Changing an antibody Fv against an actinomycete dioxygenase

The target, a dioxygenase from Actinomycetes (possibly a single domain of it): MERSGIVLRLWAAGEMPYRDGLYRPDDTALDLDVEGPGTYHPDAGQPIPFRLGEPLPVALAVEEDGTVEVDRFFESPLPDGSGSLCGGGGGMGNIGHLARLDADGSLRWAAFMFHSNPFLGVRYEGTTAVFSNDWWNELRLDLTDPAFA

The starting Fv: VH: DVQLQESGPSLVKPSQTLSLTCSVTGDVSKVNVASWIRKFPGNRLEYMGYVSVDGKAYYNPSLKSRISITRDTSKNQYYLDLNSVTTEDTATYYCANFPLVYWGQGTLVTVSA VL: DIVLTQSPATLSVTPGNSVSLSCRASQSIDFNLHWYQQKSHESPRLLIKYASYLLSGIPSRFSGSGSGTDFTLSINSVETEDFGMYFCQQSYSRLWTFGGGTKLEIK

Predicted starting complex, target first:
Amino acid sequence: MERSGIVLRLWAAGEMPYRDGLYRPDDTALDLDVEGPGTYHPDAGQPIPFRLGEPLPVALAVEEDGTVEVDRFFESPLPDGSGSLCGGGGGMGNIGHLARLDADGSLRWAAFMFHSNPFLGVRYEGTTAVFSNDWWNELRLDLTDPAFA
Amino acid sequence: DVQLQESGPSLVKPSQTLSLTCSVTGDVSKVNVASWIRKFPGNRLEYMGYVSVDGKAYYNPSLKSRISITRDTSKNQYYLDLNSVTTEDTATYYCANFPLVYWGQGTLVTVSA
Amino acid sequence: DIVLTQSPATLSVTPGNSVSLSCRASQSIDFNLHWYQQKSHESPRLLIKYASYLLSGIPSRFSGSGSGTDFTLSINSVETEDFGMYFCQQSYSRLWTFGGGTKLEIK
Repeated sequence: MERSGIVLRLWAAGEMPYRDGLYRPDDTALDLDVEGPGTYHPDAGQPIPFRLGEPLPVALAVEEDGTVEVDRFFESPLPDGSGSLCGGGGGMGNIGHLARLDADGSLRWAAFMFHSNPFLGVRYEGTTAVFSNDWWNELRLDLTDPAFA
Repeated sequence: DVQLQESGPSLVKPSQTLSLTCSVTGDVSKVNVASWIRKFPGNRLEYMGYVSVDGKAYYNPSLKSRISITRDTSKNQYYLDLNSVTTEDTATYYCANFPLVYWGQGTLVTVSA
Repeated sequence: DIVLTQSPATLSVTPGNSVSLSCRASQSIDFNLHWYQQKSHESPRLLIKYASYLLSGIPSRFSGSGSGTDFTLSINSVETEDFGMYFCQQSYSRLWTFGGGTKLEIK
């Protein structure tokens, strides 16, 4: 694999590293952990909390864990017109992914989550994006957080 | 709430293409990704595939050479085309959301000369 | 493909008695196992998601258990409206598959 552009090459192929993380086109990444009681909550409307962690070397993640094909299920324009949010699954029923695209469709960041289930939509509450998974449980992102800008 | 309804021919001749439509009404946001499933005589269920919001589809490998699943977002409709049918494709066909919570009523398609 | 084997194929029961239906997966699928009921001339109805989570509106006499490869649907004190077909379905792999079904019928 070429030494630069790993995240962008994978994204163009419809793939992501097979490791929980927040990935950027410059090949920087952070660990990501979906918190809570295991798979997901039995009732609709429940939170899917998460935590960002330490820097994650992208090349090492790909070497150790490989890659996975992802399935995009939705894309929604950001309210400020700067681009869009999209997301979906990851080839397995427990996998979800999210991404932010610039107005020209280029990737700004992508998040992979092994235990979120597929995301099927997003709504906006002010500067908070609220993503719903396939069982209508919700992950909330603060769009003013520099990690998701 | 959301309603899904299958429509199309109930009789198709062998070697022809079976074409079905799934129409979604009500809370259409519950069906951003649509699936097709069929139930054979003898109660065997087979997942056929889905189509995503961007129009990309996943197909059951056993059907991959013959199947097309597409959508028309402006009409809230999803389509199944199954080419080169045989009598073994006789089944009740369902559309459903992903992950199969909301189902249509089903439509029986018989493949017979 | 992940094969789901349901047993028994047919289960005859007198209303008021309790039953258990089995679904066994050909490989570990964690908790990615769902149970459906299908009565004659109706579409399938999801009863239980992720092995043990009962959907809203489903009677509490239904319960599910198991993980990995062995899963059970239990019906405590079967009622006449419970007769019909029961299917398990896995969502662990991209290709979702169903079990062959168990027919629950009146004895």

Binder residues carry a VH or VL prefix, and unprefixed residues belong to the target. Numbering is sequential along each chain and follows no antibody scheme. All structures and outcomes here came from a structure prediction model, and real binding may differ.

The site was mostly loops, with a few strand residues. It included acidic E69 and D71, a hydrophobic patch around F73, P118 and L120, a glycine-rich loop from G90 to N94, and a flank bearing P42, N117 and W135. At the start, VH covered the hydrophobic patch, VL met the loop and flank, and both reached D71. Each design was made from, and compared with, the best so far, called the incumbent.

1. VH Y50->N with VL K49->W gave weaker predicted binding. VH Y50, in CDR-H2, had hydrogen-bonded to D71 and lay against D71 and F73, while the framework residue VL K49 only grazed W135. The model could not place this design reliably. Asparagine may have been too short, or tryptophan too bulky, but the two changes could not be separated.

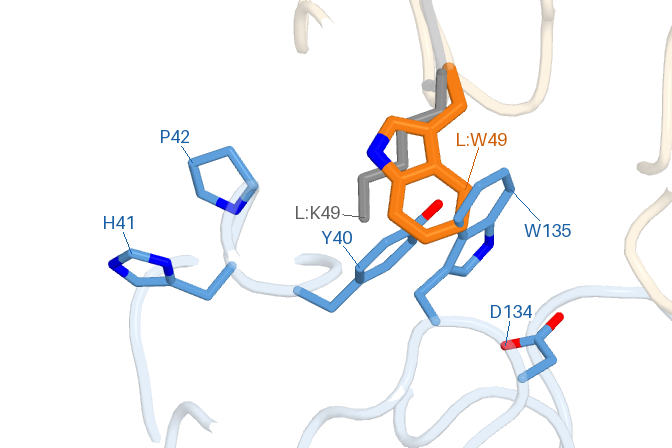
VL K49->W overlaid on the earlier pose near P42, D134 and W135, with the old side chain gray, the new one orange and target residues blue. These views use one predicted model apiece and draw its polar contacts as dashes; the text follows the consensus of the predictions, so the two can differ.

2. With VL R94->Q, predicted binding was weaker. This CDR-L3 arginine had formed salt bridges with E69 and D71, and both rested on G91 and shared a backbone hydrogen bond with it. No dependable pose emerged. Glutamine is polar but shorter and neutral, so the lost charge pairing was a likely cause.

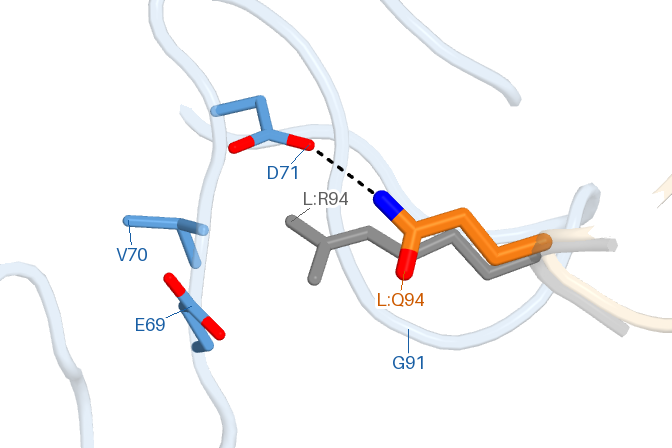
VL R94->Q beside E69, D71 and G91.

3. Combining VL Y53->F with VL R94->Q also weakened predicted binding. VL Y53, in CDR-L2, had leaned on P42, and the new pose was uncertain. Because VL R94->Q had the same effect alone, this said little about the phenylalanine.

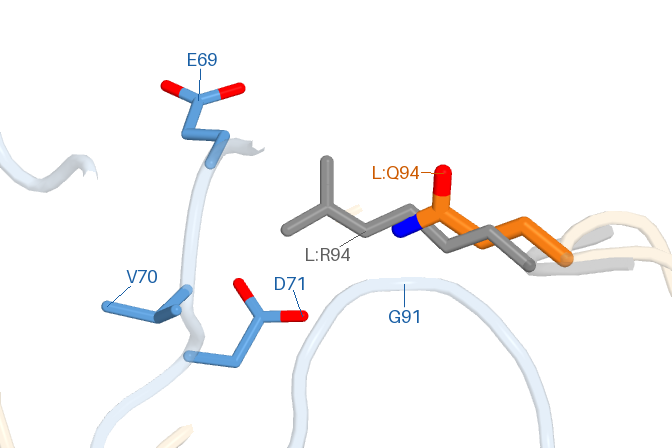
VL R94->Q with E69, V70, D71 and G91.

4. VL Y50->W with VL Y53->W left predicted binding about the same. VL W50 gave up the tyrosine's hydrogen bond to N117 but packed against Y40, N94, N117 and W135. VL W53 kept P42 and added Y40 and W135. Broader packing by these CDR-L2 rings may have just offset the lost bond, and the starting design remained the incumbent.

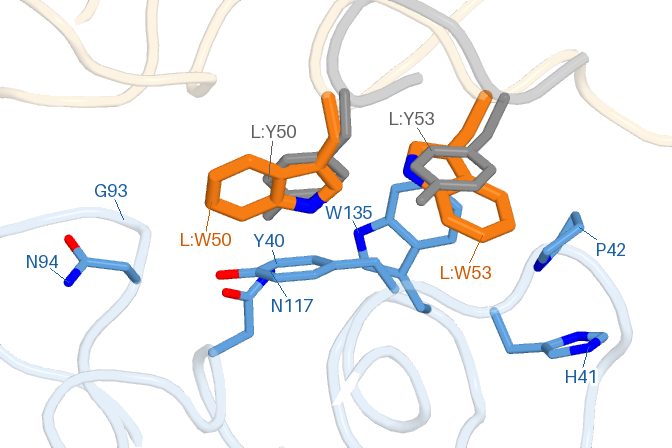
VL Y50->W and VL Y53->W among Y40, P42, N94, N117 and W135.

5. Predicted binding weakened with VH P99->F. The CDR-H3 proline had no consistent contact with the target, and the new design had no reliable pose, so contacts offered no explanation. Proline restricts the backbone and may have held the loop in shape.

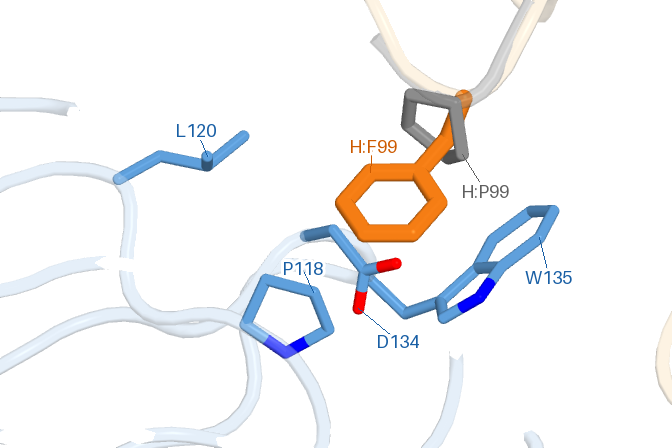
VH P99->F overlaid on the earlier pose near P118, L120 and W135.

6. VH P99->Y likewise gave weaker predicted binding and an uncertain pose. Adding a hydroxyl to the ring did not help. Both results fitted a need for proline's rigidity, or a lack of room for an aromatic side chain.

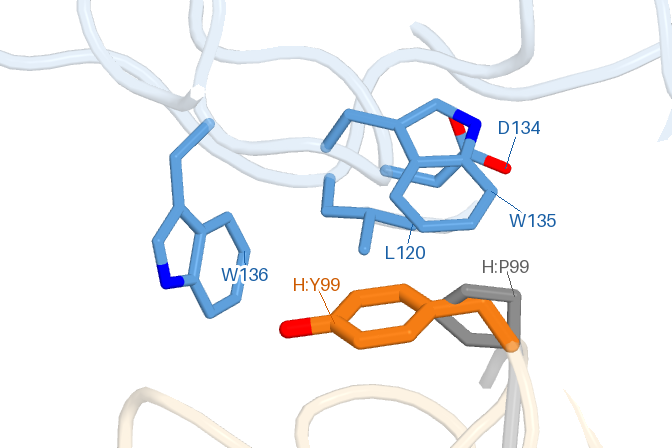
VH P99->Y near L120, D134, W135 and W136.

7. After VL R94->M, binding was predicted to be weaker, and the model settled on no trustworthy pose. Methionine mimics arginine's long, flexible stem but cannot form salt bridges with E69 and D71. Together with the glutamine result, this suggested that the positive charge mattered.

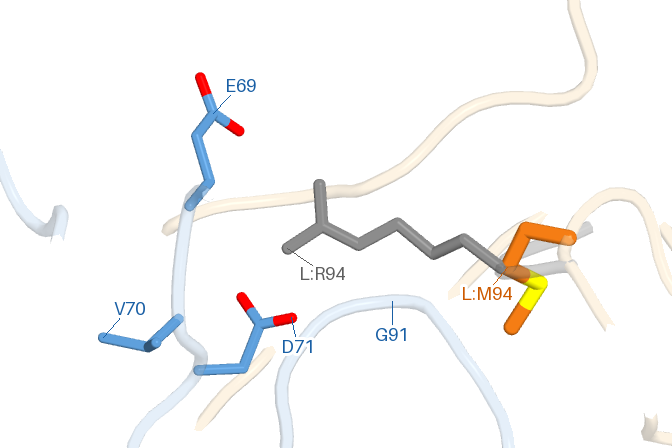
VL R94->M beside E69, D71 and G91.

8. VH S52->Y made predicted binding weaker. The small CDR-H2 serine had hydrogen-bonded to the backbone of R72. With the pose now uncertain, crowding was only an inference, but a residue so near the target's main chain may have little room for a ring.

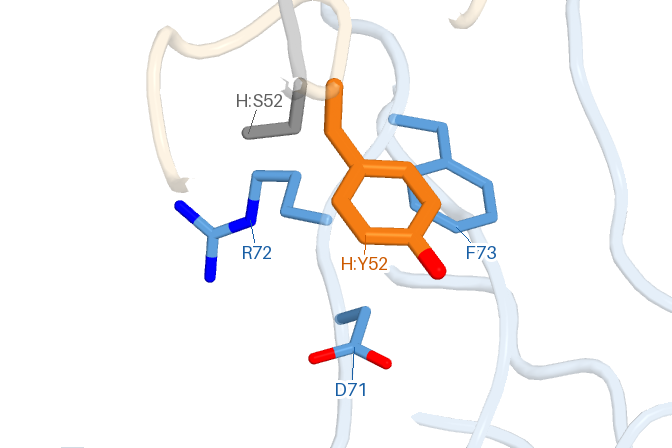
VH S52->Y overlaid on the earlier pose near D71, R72 and F73.

9. The pair VH Y50->H and VH S52->R produced weaker predicted binding, without a reliable pose. It replaced both the tyrosine bonded to D71 and the serine bonded to the backbone of R72. Histidine has less reach and arginine far more bulk, so either could have been responsible. Simply adding a positive charge near the acidic residues was not enough.

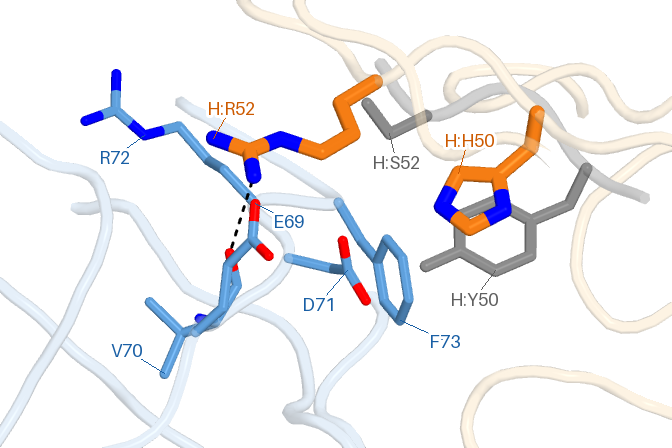
VH Y50->H and VH S52->R facing D71, R72 and F73.

10. VH Y58->R with VL Y53->F gave stronger predicted binding. VH Y58, in CDR-H2, had made no lasting contact, whereas the arginine formed salt bridges with E69 and D71 and lay against D71. VL R94 lost its own bridge to D71. VL F53 kept the packing on P42 and added Y40. The new charge pairing was a plausible source of the gain, though neither change was tested alone. Both were carried into the new incumbent.

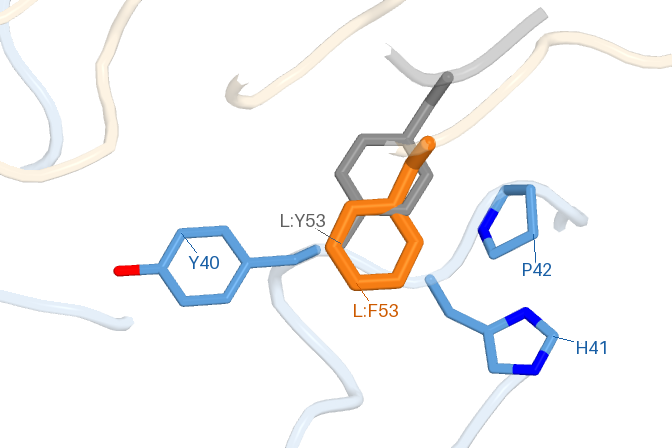
VL Y53->F beside Y40, H41 and P42.

11. VH S52->A with the reversion VH R58->Y weakened predicted binding. VH A52 packed on F73, as the incumbent's serine did, but VH Y58 lost the salt bridges to E69 and D71. VL R94 regained D71 and VL L55 met W135, evidently without compensating. This supported a role for VH R58, although the missing serine hydroxyl could also have contributed.

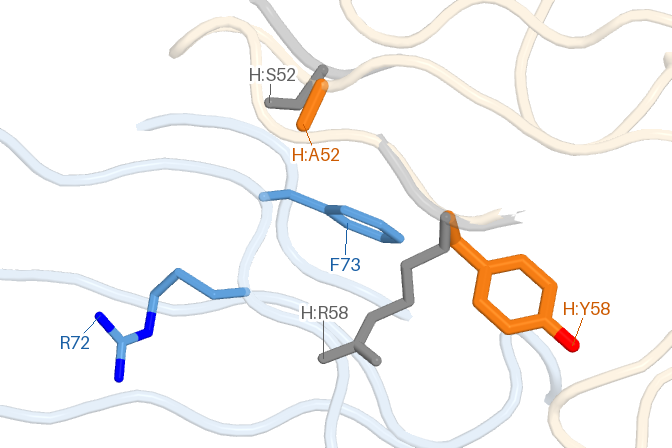
VH S52->A and VH R58->Y near R72 and F73, with the old binder overlaid on the new pose.

12. For VL F53->M, predicted binding came out weaker. Methionine kept P42 but traded Y40 for A44, and across the interface VH N32 lost a hydrogen bond to the backbone of L120. A flat, rigid ring may have suited this flank better than a flexible chain.

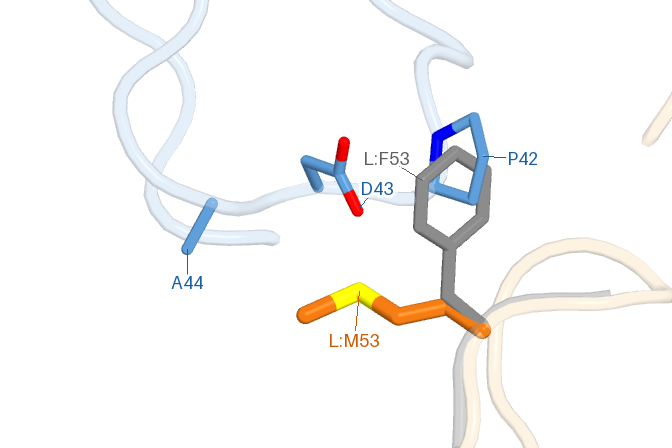
VL F53->M near P42, D43 and A44, with the old binder overlaid on the new pose.

13. VL K49->Y made predicted binding much weaker. In the incumbent, this framework lysine lay against W135, and with tyrosine no dependable pose remained. As with tryptophan in design 1, a ring may have fitted poorly where a slender side chain sat, or the charge may have been missed.

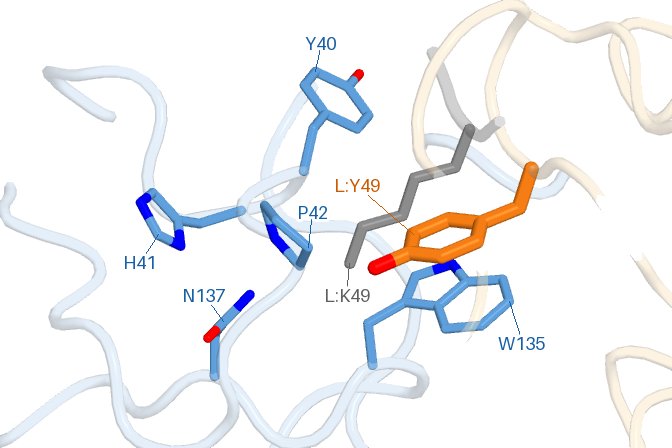
VL K49->Y near Y40, P42, W135 and N137.

14. With VL N32->Y, predicted binding became much stronger. The CDR-L1 asparagine had only brushed N94, while the tyrosine packed on G93 and N94 and hydrogen-bonded to N117. Glycine leaves its backbone exposed, which probably let the ring lie close while its hydroxyl reached a polar partner. In CDR-L3, VL Y92 gained a backbone hydrogen bond with G93, and VL R94 bonded to the backbone of E69 and recovered its salt bridge to D71. Although VL F53 left P42, this design became the incumbent.

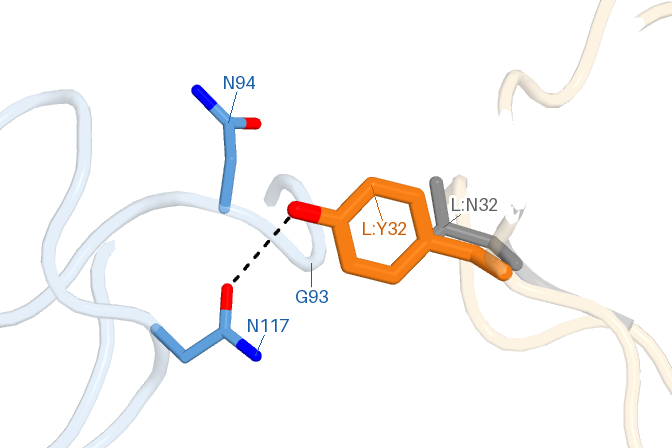
VL N32->Y against G93, N94 and N117, with the old binder overlaid on the new pose.

15. VH F98->W strengthened predicted binding. In the incumbent, this CDR-H3 phenylalanine packed on F73 and L120. Tryptophan kept both and also reached P118, a contact seen in the starting design. Its larger ring probably covered the hydrophobic patch more fully, and the change was carried forward.

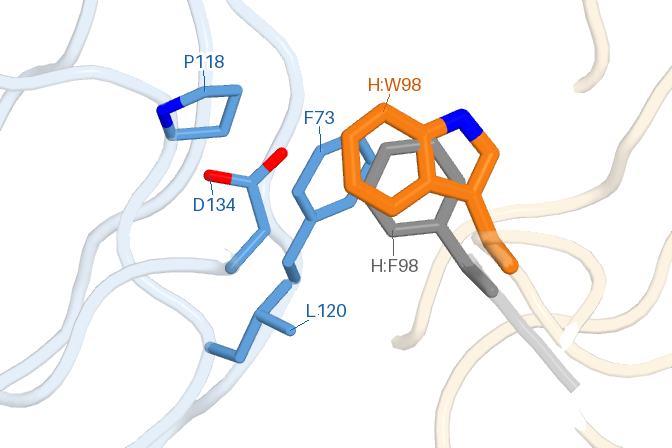
VH F98->W among F73, P118, L120 and D134.

16. VL S93->G gave much weaker predicted binding. The CDR-L3 serine had only skimmed G91, and glycine skimmed G91 and M92, while VH R58 lost a hydrogen bond to the backbone of V70. These small shifts hardly explained so large a drop. Glycine may have loosened the loop that positioned VL Y92 and VL R94.

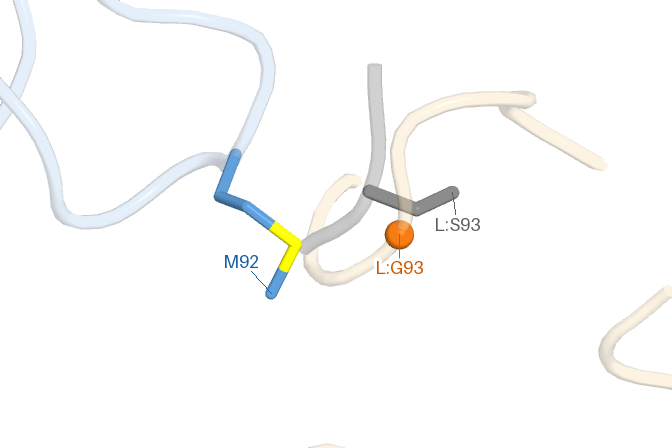
VL S93->G near M92.

The best overall was design 15, carrying VH Y58->R, VH F98->W, VL N32->Y and VL Y53->F. Its predicted binding was much stronger than at the start, and its interface was modelled with confidence.

Its sequences: VH: DVQLQESGPSLVKPSQTLSLTCSVTGDVSKVNVASWIRKFPGNRLEYMGYVSVDGKARYNPSLKSRISITRDTSKNQYYLDLNSVTTEDTATYYCANWPLVYWGQGTLVTVSA VL: DIVLTQSPATLSVTPGNSVSLSCRASQSIDFYLHWYQQKSHESPRLLIKYASFLLSGIPSRFSGSGSGTDFTLSINSVETEDFGMYFCQQSYSRLWTFGGGTKLEIK

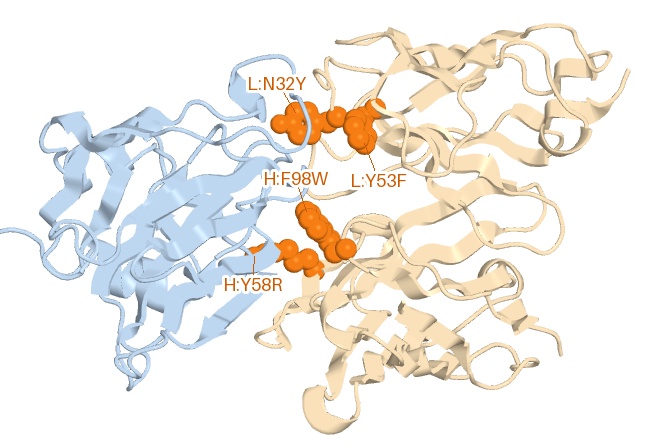
The final complex, with the target pale blue, the binder pale orange and the side chains that differ from the start as orange spheres.

For this target, the predictions favored arginines at VH 58 and VL 94 facing E69 and D71, with VH Y50 also bonding to D71. They favored tryptophan at VH 98 over F73, P118 and L120, with VH V33 and VH V53 also covering F73. Tyrosine suited VL 32, lying on G93 and N94 and bonding to N117. On the flank, the favored arrangement had VL Y50 bonding to N117 and D134, and VL K49 and an aromatic ring at VL 53 against W135.

The predictions disfavored neutral residues at VL 94, bulky ones at VH 52, rings at VL 49 or VH 99, methionine at VL 53 and glycine at VL 93. Asparagine and histidine at VH 50 also looked unpromising, though each was tried only alongside another change.